# Minibinder substitutions against a Myxococcales ferredoxin subunit

The target is the non-heme iron oxygenase ferredoxin subunit of a Myxococcales bacterium: MATSMLVPKEGRARMTNEILSVDIGELAPGEMKAVQHAGLSVLICNVDGEFYALENECSHAAVPLDEGTLRGCELECDFHGALFDVRSGKALAMPATVAVRVFAVERRGRVLSIRV

The starting design is a 92-residue helical minibinder: SREMLREILEYVEMKIEKKLGVKVKFPEELIRKIENDLDTSKSNEEFLERVRSEMKEFLKSVPELSPEKVEKALEKSMKIMRMFARKYGVNQ

This is the structural model for those sequences.
């Protein structure tokens, strides 16, 4: 059931507070890489040397976003043309209306730390 | 869920063509088998195993697909089907 109510204080944890460490040495500007962690697919995007991480699932339909096209900060899901800003996860164009979850990242050399 | 399954299968066809340059159209018989697998499997794991086997059998029958290309097409297909199953699969 989709809930319109505030999430109760008790209940399932939505974040693991885990740090996922990814070697980004092969990820060139304009490229994307999907990594799997505990049933979660995380998409890493290199936008001109700046790295962003978001859930690798189009919010309009459950298809992998890494199958799409990254142009600058704009990620196009090619299933029905949904468009997202990888920095914020915000939907930029119909048919998507719901943002994609983004994850905090920190880069240390060739290693990207992602808080999932 | 059945409408989404057919749309996803069409998307898989498109991604195979884009990746390999080979036009693939899943026959209605295969689509119906996969629909039945969704209705009758006890878990997503069972559903995906059935889909993998059935898709592999079909892809091996496509003359334009070498054995290497069959494996690449199957890998692409199952990546997409796993995400479908996670959201729309058994017990969803």
């Amino acid at each position: 059931m989709a809930t319109s109510m505030l999430v109760p204080k008790e209940g399932r944890a939505r974040m693991t507070n885990e740090i996922l460490s990814v070697d980004i040495g092969e990820l060139a500007p304009g490229e994307m890489k999907a990594v799997q962690h505990a049933g979660l697919s995380v998409l890493i995007c290199n936008v001109d040397g700046e790295f962003y991480a978001l859930e690798n699932e189009c919010s309009h339909a459950a298809v992998p976003l890494d199958e799409g096209t990254l142009r600058g900060c704009e990620l196009e899901c090619d299933f029905h043309g949904a468009l997202f800003d990888v920095r914020s996860g915000k939907a930029l164009a119909m048919p998507a209306t719901v943002a994609v979850r983004v994850f905090a990242v920190e880069r240390r050399g060739r290693v990207l730390s992602i808080r999932v | 869920s059945r409408e989404m399954l057919r749309e996803i299968l069409e998307y898989v066809e498109m991604k195979i063509e884009k990746k390999l340059g080979v036009k693939v159209k899943f026959p209605e018989e295969l689509i119906r088998k996969i629909e039945n697998d969704l209705d009758t499997s006890k878990s997503n794991e069972e559903f995906l195993e059935r889909v993998r086997s059935e898709m592999k059998e079909f892809l091996k029958s496509v003359p334009e697909l070498s054995p290497e290309k069959v494996e690449k097409a199957l890998e692409k297909s199952m990546k997409i089907m796993r995400m479908f199953a996670r959201k729309y699969g058994v017990n969803q």

The site lies mostly on target loops, where nonpolar Ala62, Val63, Pro64 and Phe79 sit among acidic Glu57, Glu67 and Asp78. The binder meets it with helices 1 and 4. All structures and binding effects here are computed, and none has been measured. Each mutant is made from the running best and compared with it.

## M83Y and R86N

What do these helix 4 substitutions do? Together they are predicted to boost binding, and the mutant becomes the running best. Binder Met83 lies against target Glu57 and Ala62 through Pro64. Tyr83 keeps Val63 and Pro64, reaches Ser41, and hydrogen-bonds to Glu57 and the Asn56 backbone. Binder position 86 stays marginal, and the binder settles into a new position. A ring with a polar tip plausibly suits this mixed surface, though neither substitution is tested alone.

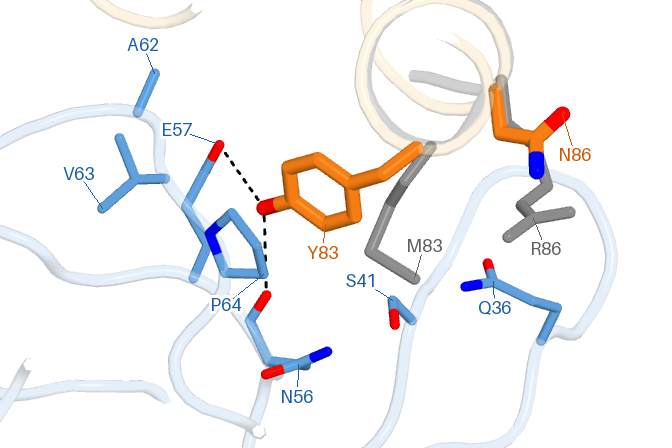
M83Y and R86N near target Gln36, Ser41, Asn56, Glu57 and Pro64, with old side chains gray, new ones orange and target residues blue. Dashes in these pictures mark polar contacts in a single prediction; a bond that most other predictions lack is treated as absent in the text.

## E10A

How does alanine fare at this helix 1 position? Predicted binding is essentially unchanged, and the running best stays. Binder Glu10 rests against target Phe79, which alanine only grazes, so that contact appears to add little.

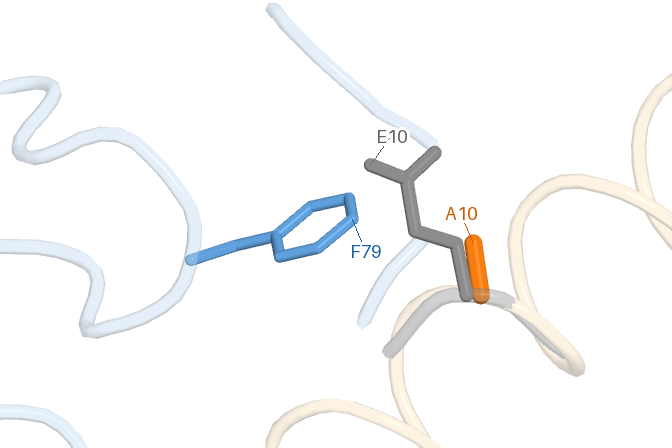
E10A beside target Phe79.

## E7P

What about proline a turn earlier? The mutant is predicted to bind more weakly. Binder Glu7's contact with target Ala61 fades, and binder Tyr88 loses its packing against target Glu57 and Ala62. Proline lacks the backbone NH that a helix relies on, so it may distort helix 1.

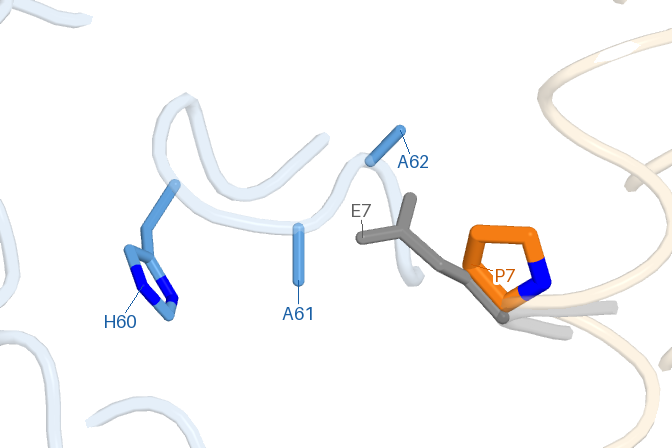
E7P beside target His60, Ala61 and Ala62.

## I8K and L59F

What follows from changing helices 1 and 3 together? The pair is predicted to diminish binding sharply. Binder Lys8 hydrogen-bonds to the target's Ala61 backbone but gives up Ile8's nonpolar contact with Val63. The binder moves, and its Tyr11 loses target Asp78. Lysine probably suits this hydrophobic spot poorly, although binder Phe59, with no stable target contact, could disturb the fold.

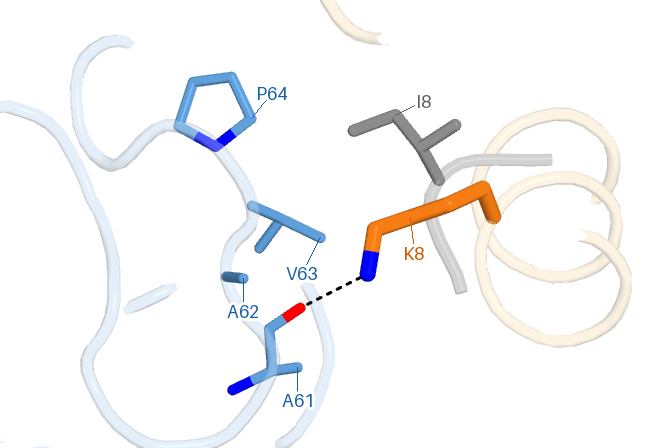
I8K beside target Ala61 through Pro64.

## E10R, K76L and Y83R

How does a mutant with added arginines fare? It is predicted to bind much more weakly, and cannot be placed reliably on the target. The substitutions remove binder Glu10's contact with target Phe79, Lys76's salt bridge to target Glu67, and the Tyr83 ring over target Val63 and Pro64. Their shares of the loss are unknown.

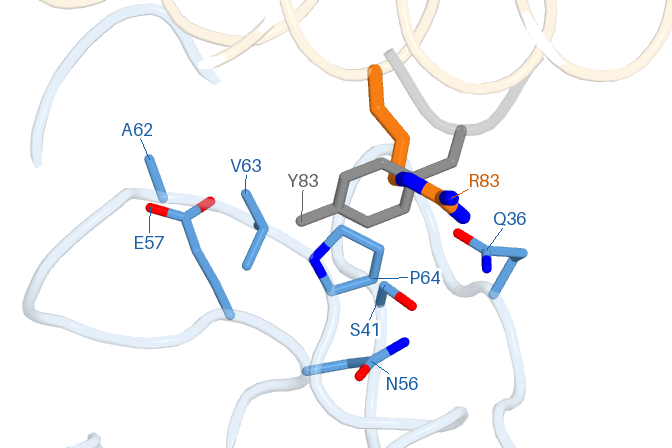
Y83R amid target Ser41, Asn56, Glu57, Val63 and Pro64.

## E10P, Y11R and K79E

What happens when these helix 1 substitutions join a charge reversal in helix 4? Predicted binding is far weaker, with no dependable bound arrangement. Binder Tyr11 normally covers target Val63, Pro64, Asp78 and Phe79 and hydrogen-bonds to Asp78, a fit arginine is unlikely to copy. Binder Pro10 may also bend the helix, while binder Glu79 puts an acid where lysine pairs with target Glu67.

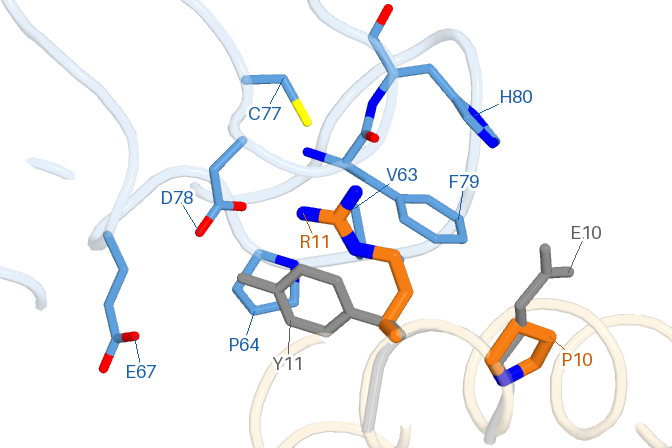
Y11R and E10P near target Val63, Pro64, Asp78 and Phe79.

## Y11S, K76I and K87V

What do these smaller, uncharged side chains do? They are predicted to diminish binding greatly, leaving the binder's placement uncertain. Serine keeps a hydroxyl but lacks binder Tyr11's ring and reach. Binder Ile76 and Val87 cannot form the lysines' salt bridges, to target Glu67 and to Glu55 and Glu57 respectively. Any of these losses could contribute.

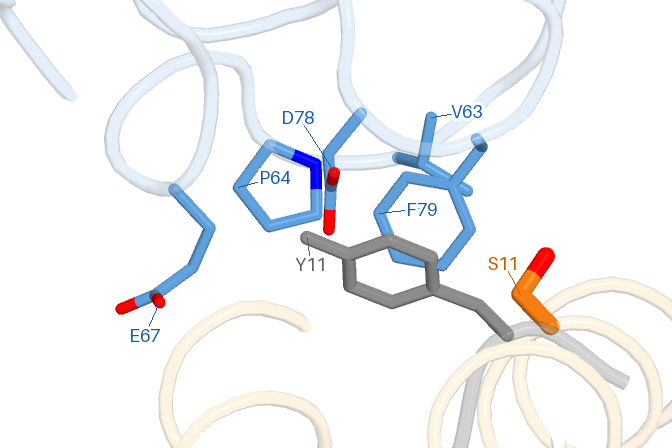
Y11S near target Val63, Pro64, Asp78 and Phe79.

## K15H

What is the effect of histidine at this helix 1 position? The mutant is predicted to bind much more weakly, and no reliable complex emerges. Binder Lys15 forms salt bridges with target Glu67 and Asp78. Histidine is shorter and mostly neutral, so it probably cannot span these acids or balance their charge.

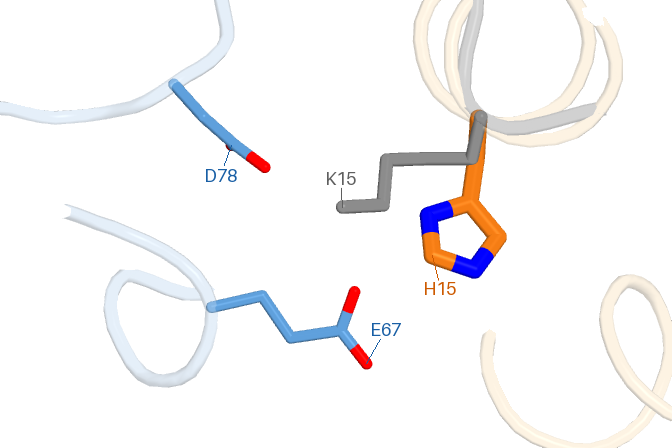
K15H near target Glu67 and Asp78.

## M4G, Y83H and K87T

How does the binder respond to this set across helices 1 and 4? It is predicted to bind more weakly. Binder Gly4 loses methionine's contact with target Ala62. Binder His83 retains only Pro64 from tyrosine's contacts, and Thr87 trades the salt bridges to target Glu55 and Glu57 for contact with target Arg12. The thinner coverage is a plausible cause.

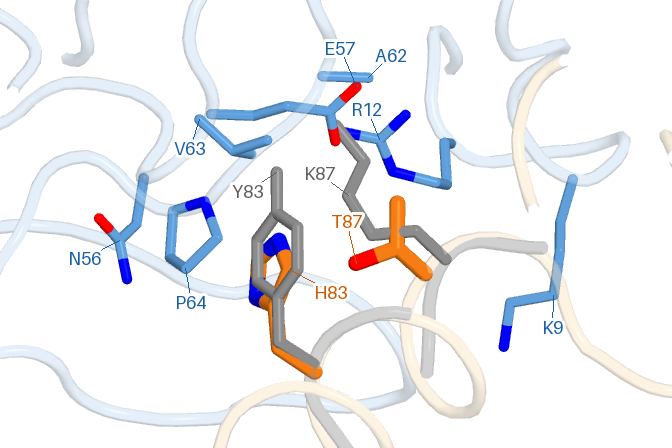
Y83H and K87T with target Arg12, Asn56, Glu57 and Pro64.

## K15E

What does reversing this charge do? It is predicted to diminish binding severely. Binder Glu15 sits close to target Glu67 and Asp78, so repulsion likely replaces attraction, and binder Tyr11 loses its hydrogen bond to Asp78. New salt bridges from binder Lys18 and Lys19 to those acids do not compensate.

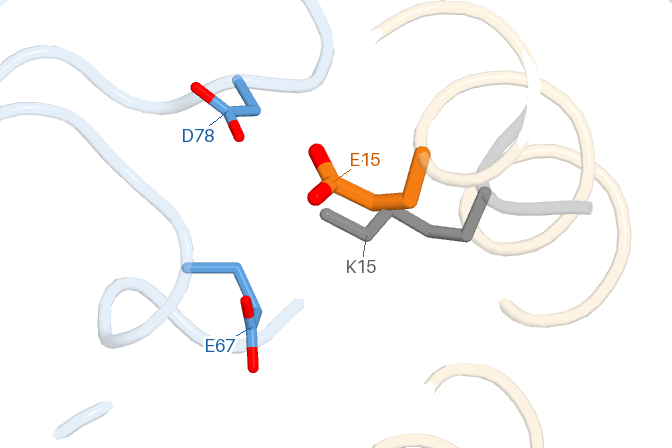
K15E near target Glu67 and Asp78.

## E7N, E10M and K15Q

What if these helix 1 residues become neutral? Weaker binding is predicted. Binder Asn7 only brushes the target around Ala61, while Met10 maintains contact with target Phe79. Binder Gln15 still touches target Glu67 and hydrogen-bonds to Asp78, but forms no salt bridges. That may explain the loss, although binder Tyr88 also loses its packing against the target.

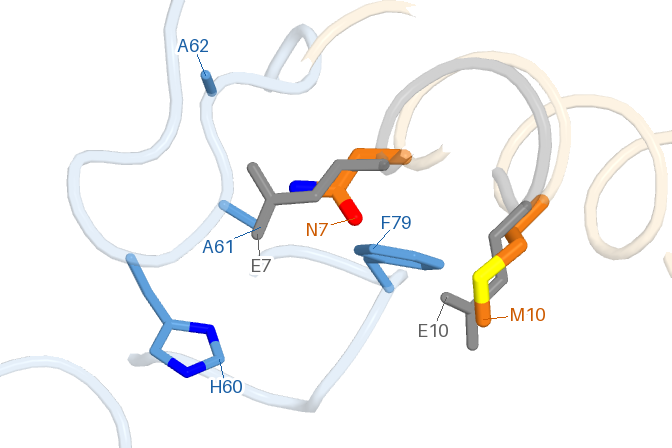
E7N and E10M near target Ala61, Ala62 and Phe79.

## Y88H

How does histidine fare near the end of helix 4? This mutant is predicted to bind more tightly and becomes the running best. Binder His88 keeps tyrosine's hydrogen bond to target Glu57 but sheds its packing against Glu57 and Ala62. Binder Lys87 also loses its salt bridge to Glu57. These contacts do not explain the gain.

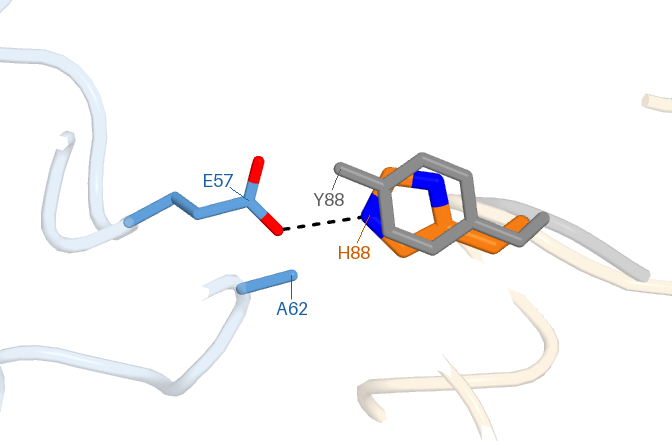
Y88H beside target Glu57 and Ala62.

## M4W, Y11H and H88K

What comes of changing both helices this way? The substitutions are predicted to diminish binding greatly, and the bound position is unresolved. Binder His11 may be too small to cover target Val63, Pro64 and Phe79 while reaching Asp78. Binder Trp4 adds bulk where methionine meets target Ala62, and Lys88 replaces a hydrogen-bond partner of target Glu57. No single cause is isolated.

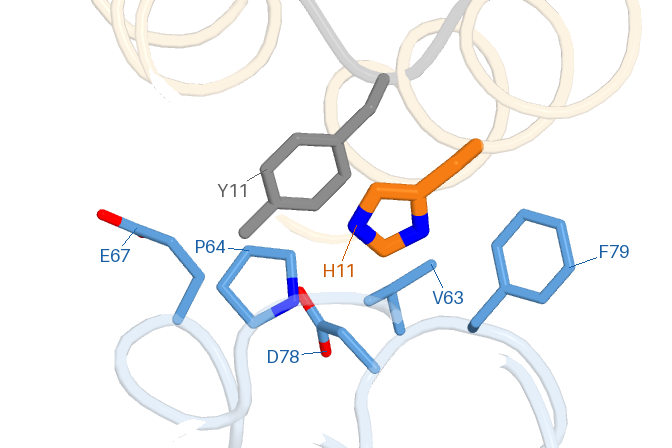
Y11H near target Val63, Pro64, Asp78 and Phe79.

## Y11K, K15G and K76Y

What if lysine appears at position 11 and leaves positions 15 and 76? The mutant is predicted to bind far more weakly, with no trustworthy placement. It lacks the binder's Tyr11 ring and the original lysines' salt bridges to target Glu67 and Asp78. Lys11 apparently cannot stand in for them, and glycine may loosen the helix.

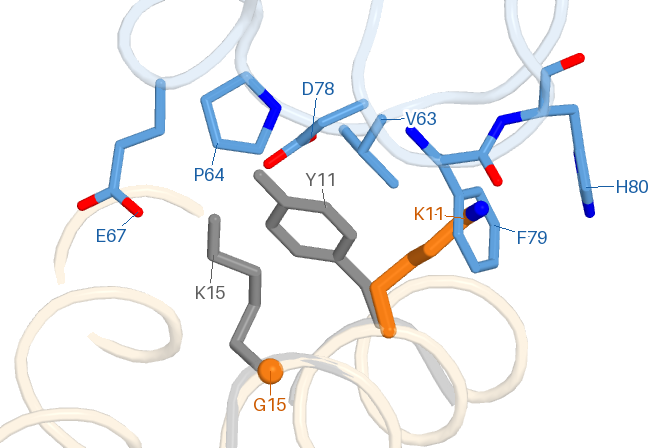
Y11K and K15G near target Pro64, Glu67, Asp78 and Phe79.

## E7D, D39E and K87L

How do swapped acids and a helix 4 leucine fare? They are predicted to boost binding, giving a new running best. Binder Leu87 gives up lysine's salt bridge to target Glu55 and nestles against Leu40 and Glu57. Binder Asn86 gains a hydrogen bond to the target's Gly39 backbone, while Tyr83 gains contact with target Asn56 but loses its bond to Glu57. Binder Asp7 stays on target Ala61, and Glu39, in helix 2, has no lasting target contact. The leucine pairing may help, but is not tested separately.

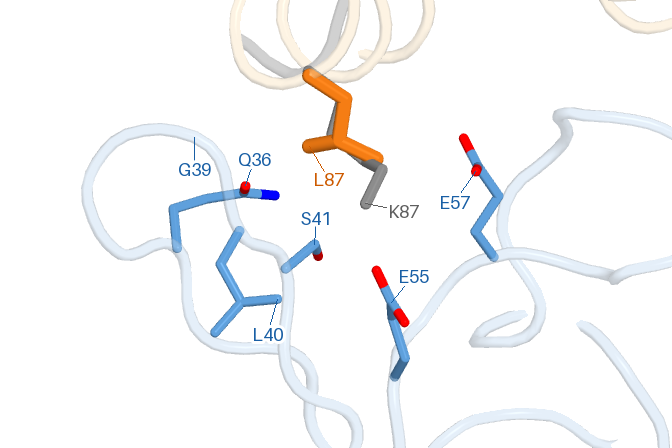
K87L near target Gly39, Leu40, Glu55 and Glu57.

## D7L and Y11W

What do larger hydrophobic residues do in helix 1? Predicted binding is much weaker, and the complex is uncertain. Tryptophan is aromatic but lacks the hydroxyl that binder Tyr11 offers target Asp78, and it may crowd Val63 and Pro64. Binder Leu7, replacing the acid beside target Ala61, could also be responsible.

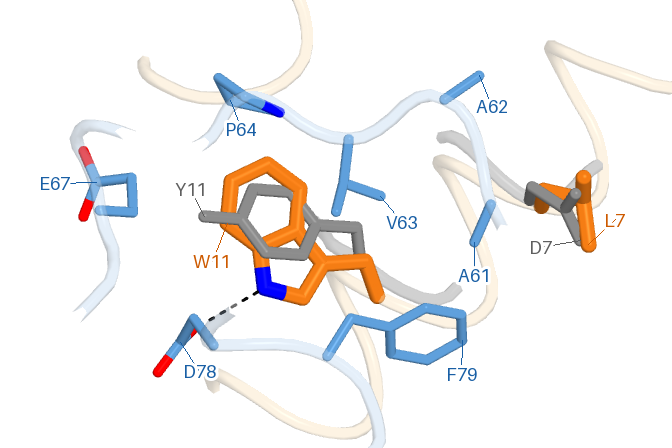
Y11W and D7L near target Ala61, Val63, Pro64, Asp78 and Phe79.

## D7E, E10R and K15M

What about this combination along helix 1? It is predicted to diminish binding steeply, yielding no credible bound structure. Binder Glu7 simply restores the earlier residue beside target Ala61. Binder Met15 has roughly lysine's shape but no charge for target Glu67 and Asp78, making it a likely cause, though Arg10, at the position facing target Phe79, may contribute.

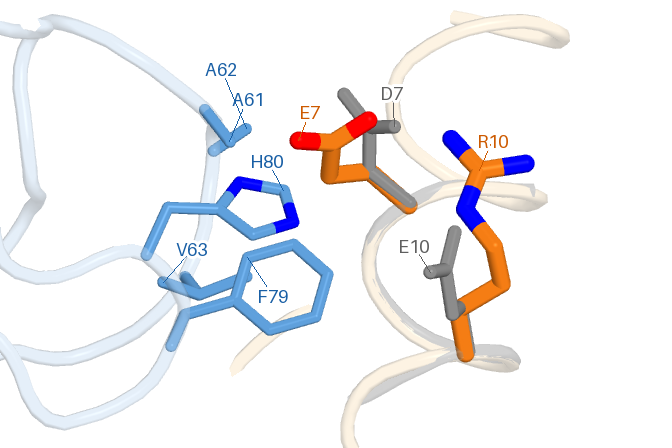
D7E and E10R near target Ala61, Ala62, Phe79 and His80.

## Y83A and L87A

What happens with alanine at both helix 4 positions? The mutant is predicted to bind much more weakly. Binder Ala83 touches only target Pro64, and Ala87 loses target Leu40. The binder slips, with its Met4 and Ile8 leaving target Ala62 and Val63. The larger side chains appear to help seat both helices.

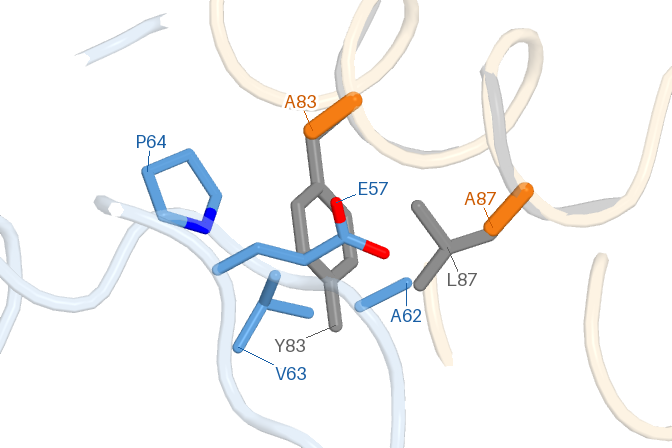
Y83A and L87A near target Glu57, Ala62, Val63 and Pro64.

## K18D

What does a charge reversal do further along helix 1? Predicted binding stays about level, and the running best is retained. Binder Lys18 only skims target Asp78, and aspartate makes no consistent contact, so charge seems to matter little at this edge.

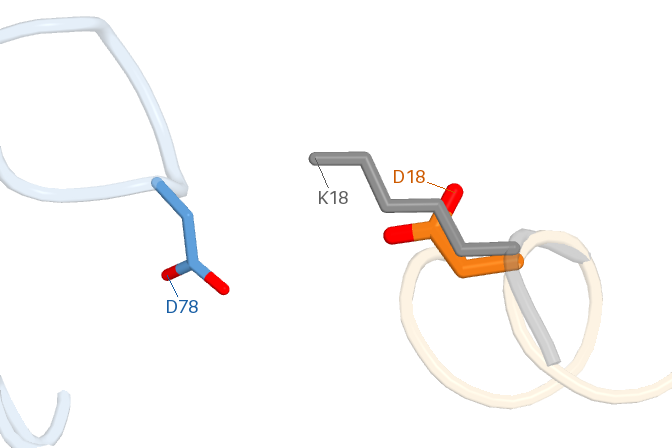
K18D near target Asp78.

## What this target wants from a binder

The overall best carries E7D, D39E, M83Y, R86N, K87L and Y88H. It has a confidently modelled interface and is predicted to bind far more tightly than the start: SREMLRDILEYVEMKIEKKLGVKVKFPEELIRKIENDLETSKSNEEFLERVRSEMKEFLKSVPELSPEKVEKALEKSMKIMRYFANLHGVNQ

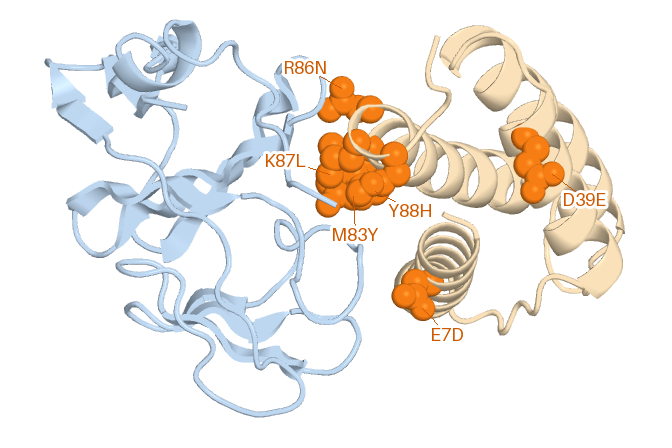
The final complex, with the target pale blue, the binder pale orange and side chains that differ from the start as orange spheres.

On binder helix 1, the predictions favor a long, positive side chain at position 15, between target Glu67 and Asp78, with support from single substitutions. They also favor Tyr11, whose ring covers target Val63, Pro64 and Phe79 while its hydroxyl reaches Asp78, although it is only ever replaced in combinations. Nonpolar Met4 and Ile8 cover target Ala62 and Val63. Position 10 tolerates alanine, and position 18 tolerates aspartate.

On binder helix 4, the favored design has Tyr83 spanning target Ser41, Asn56, Val63 and Pro64, with Asn86 hydrogen-bonding to target Gln36 and the backbone of Gly39 and Leu40. Nonpolar Leu87 meets target Leu40, His88 hydrogen-bonds to target Glu57, and Lys76 pairs with target Glu67. Of these, only His88 is tested alone.

The predictions argue against proline at binder position 7, removing or reversing the charge at 15, replacing Tyr11, and shrinking positions 83 and 87 together.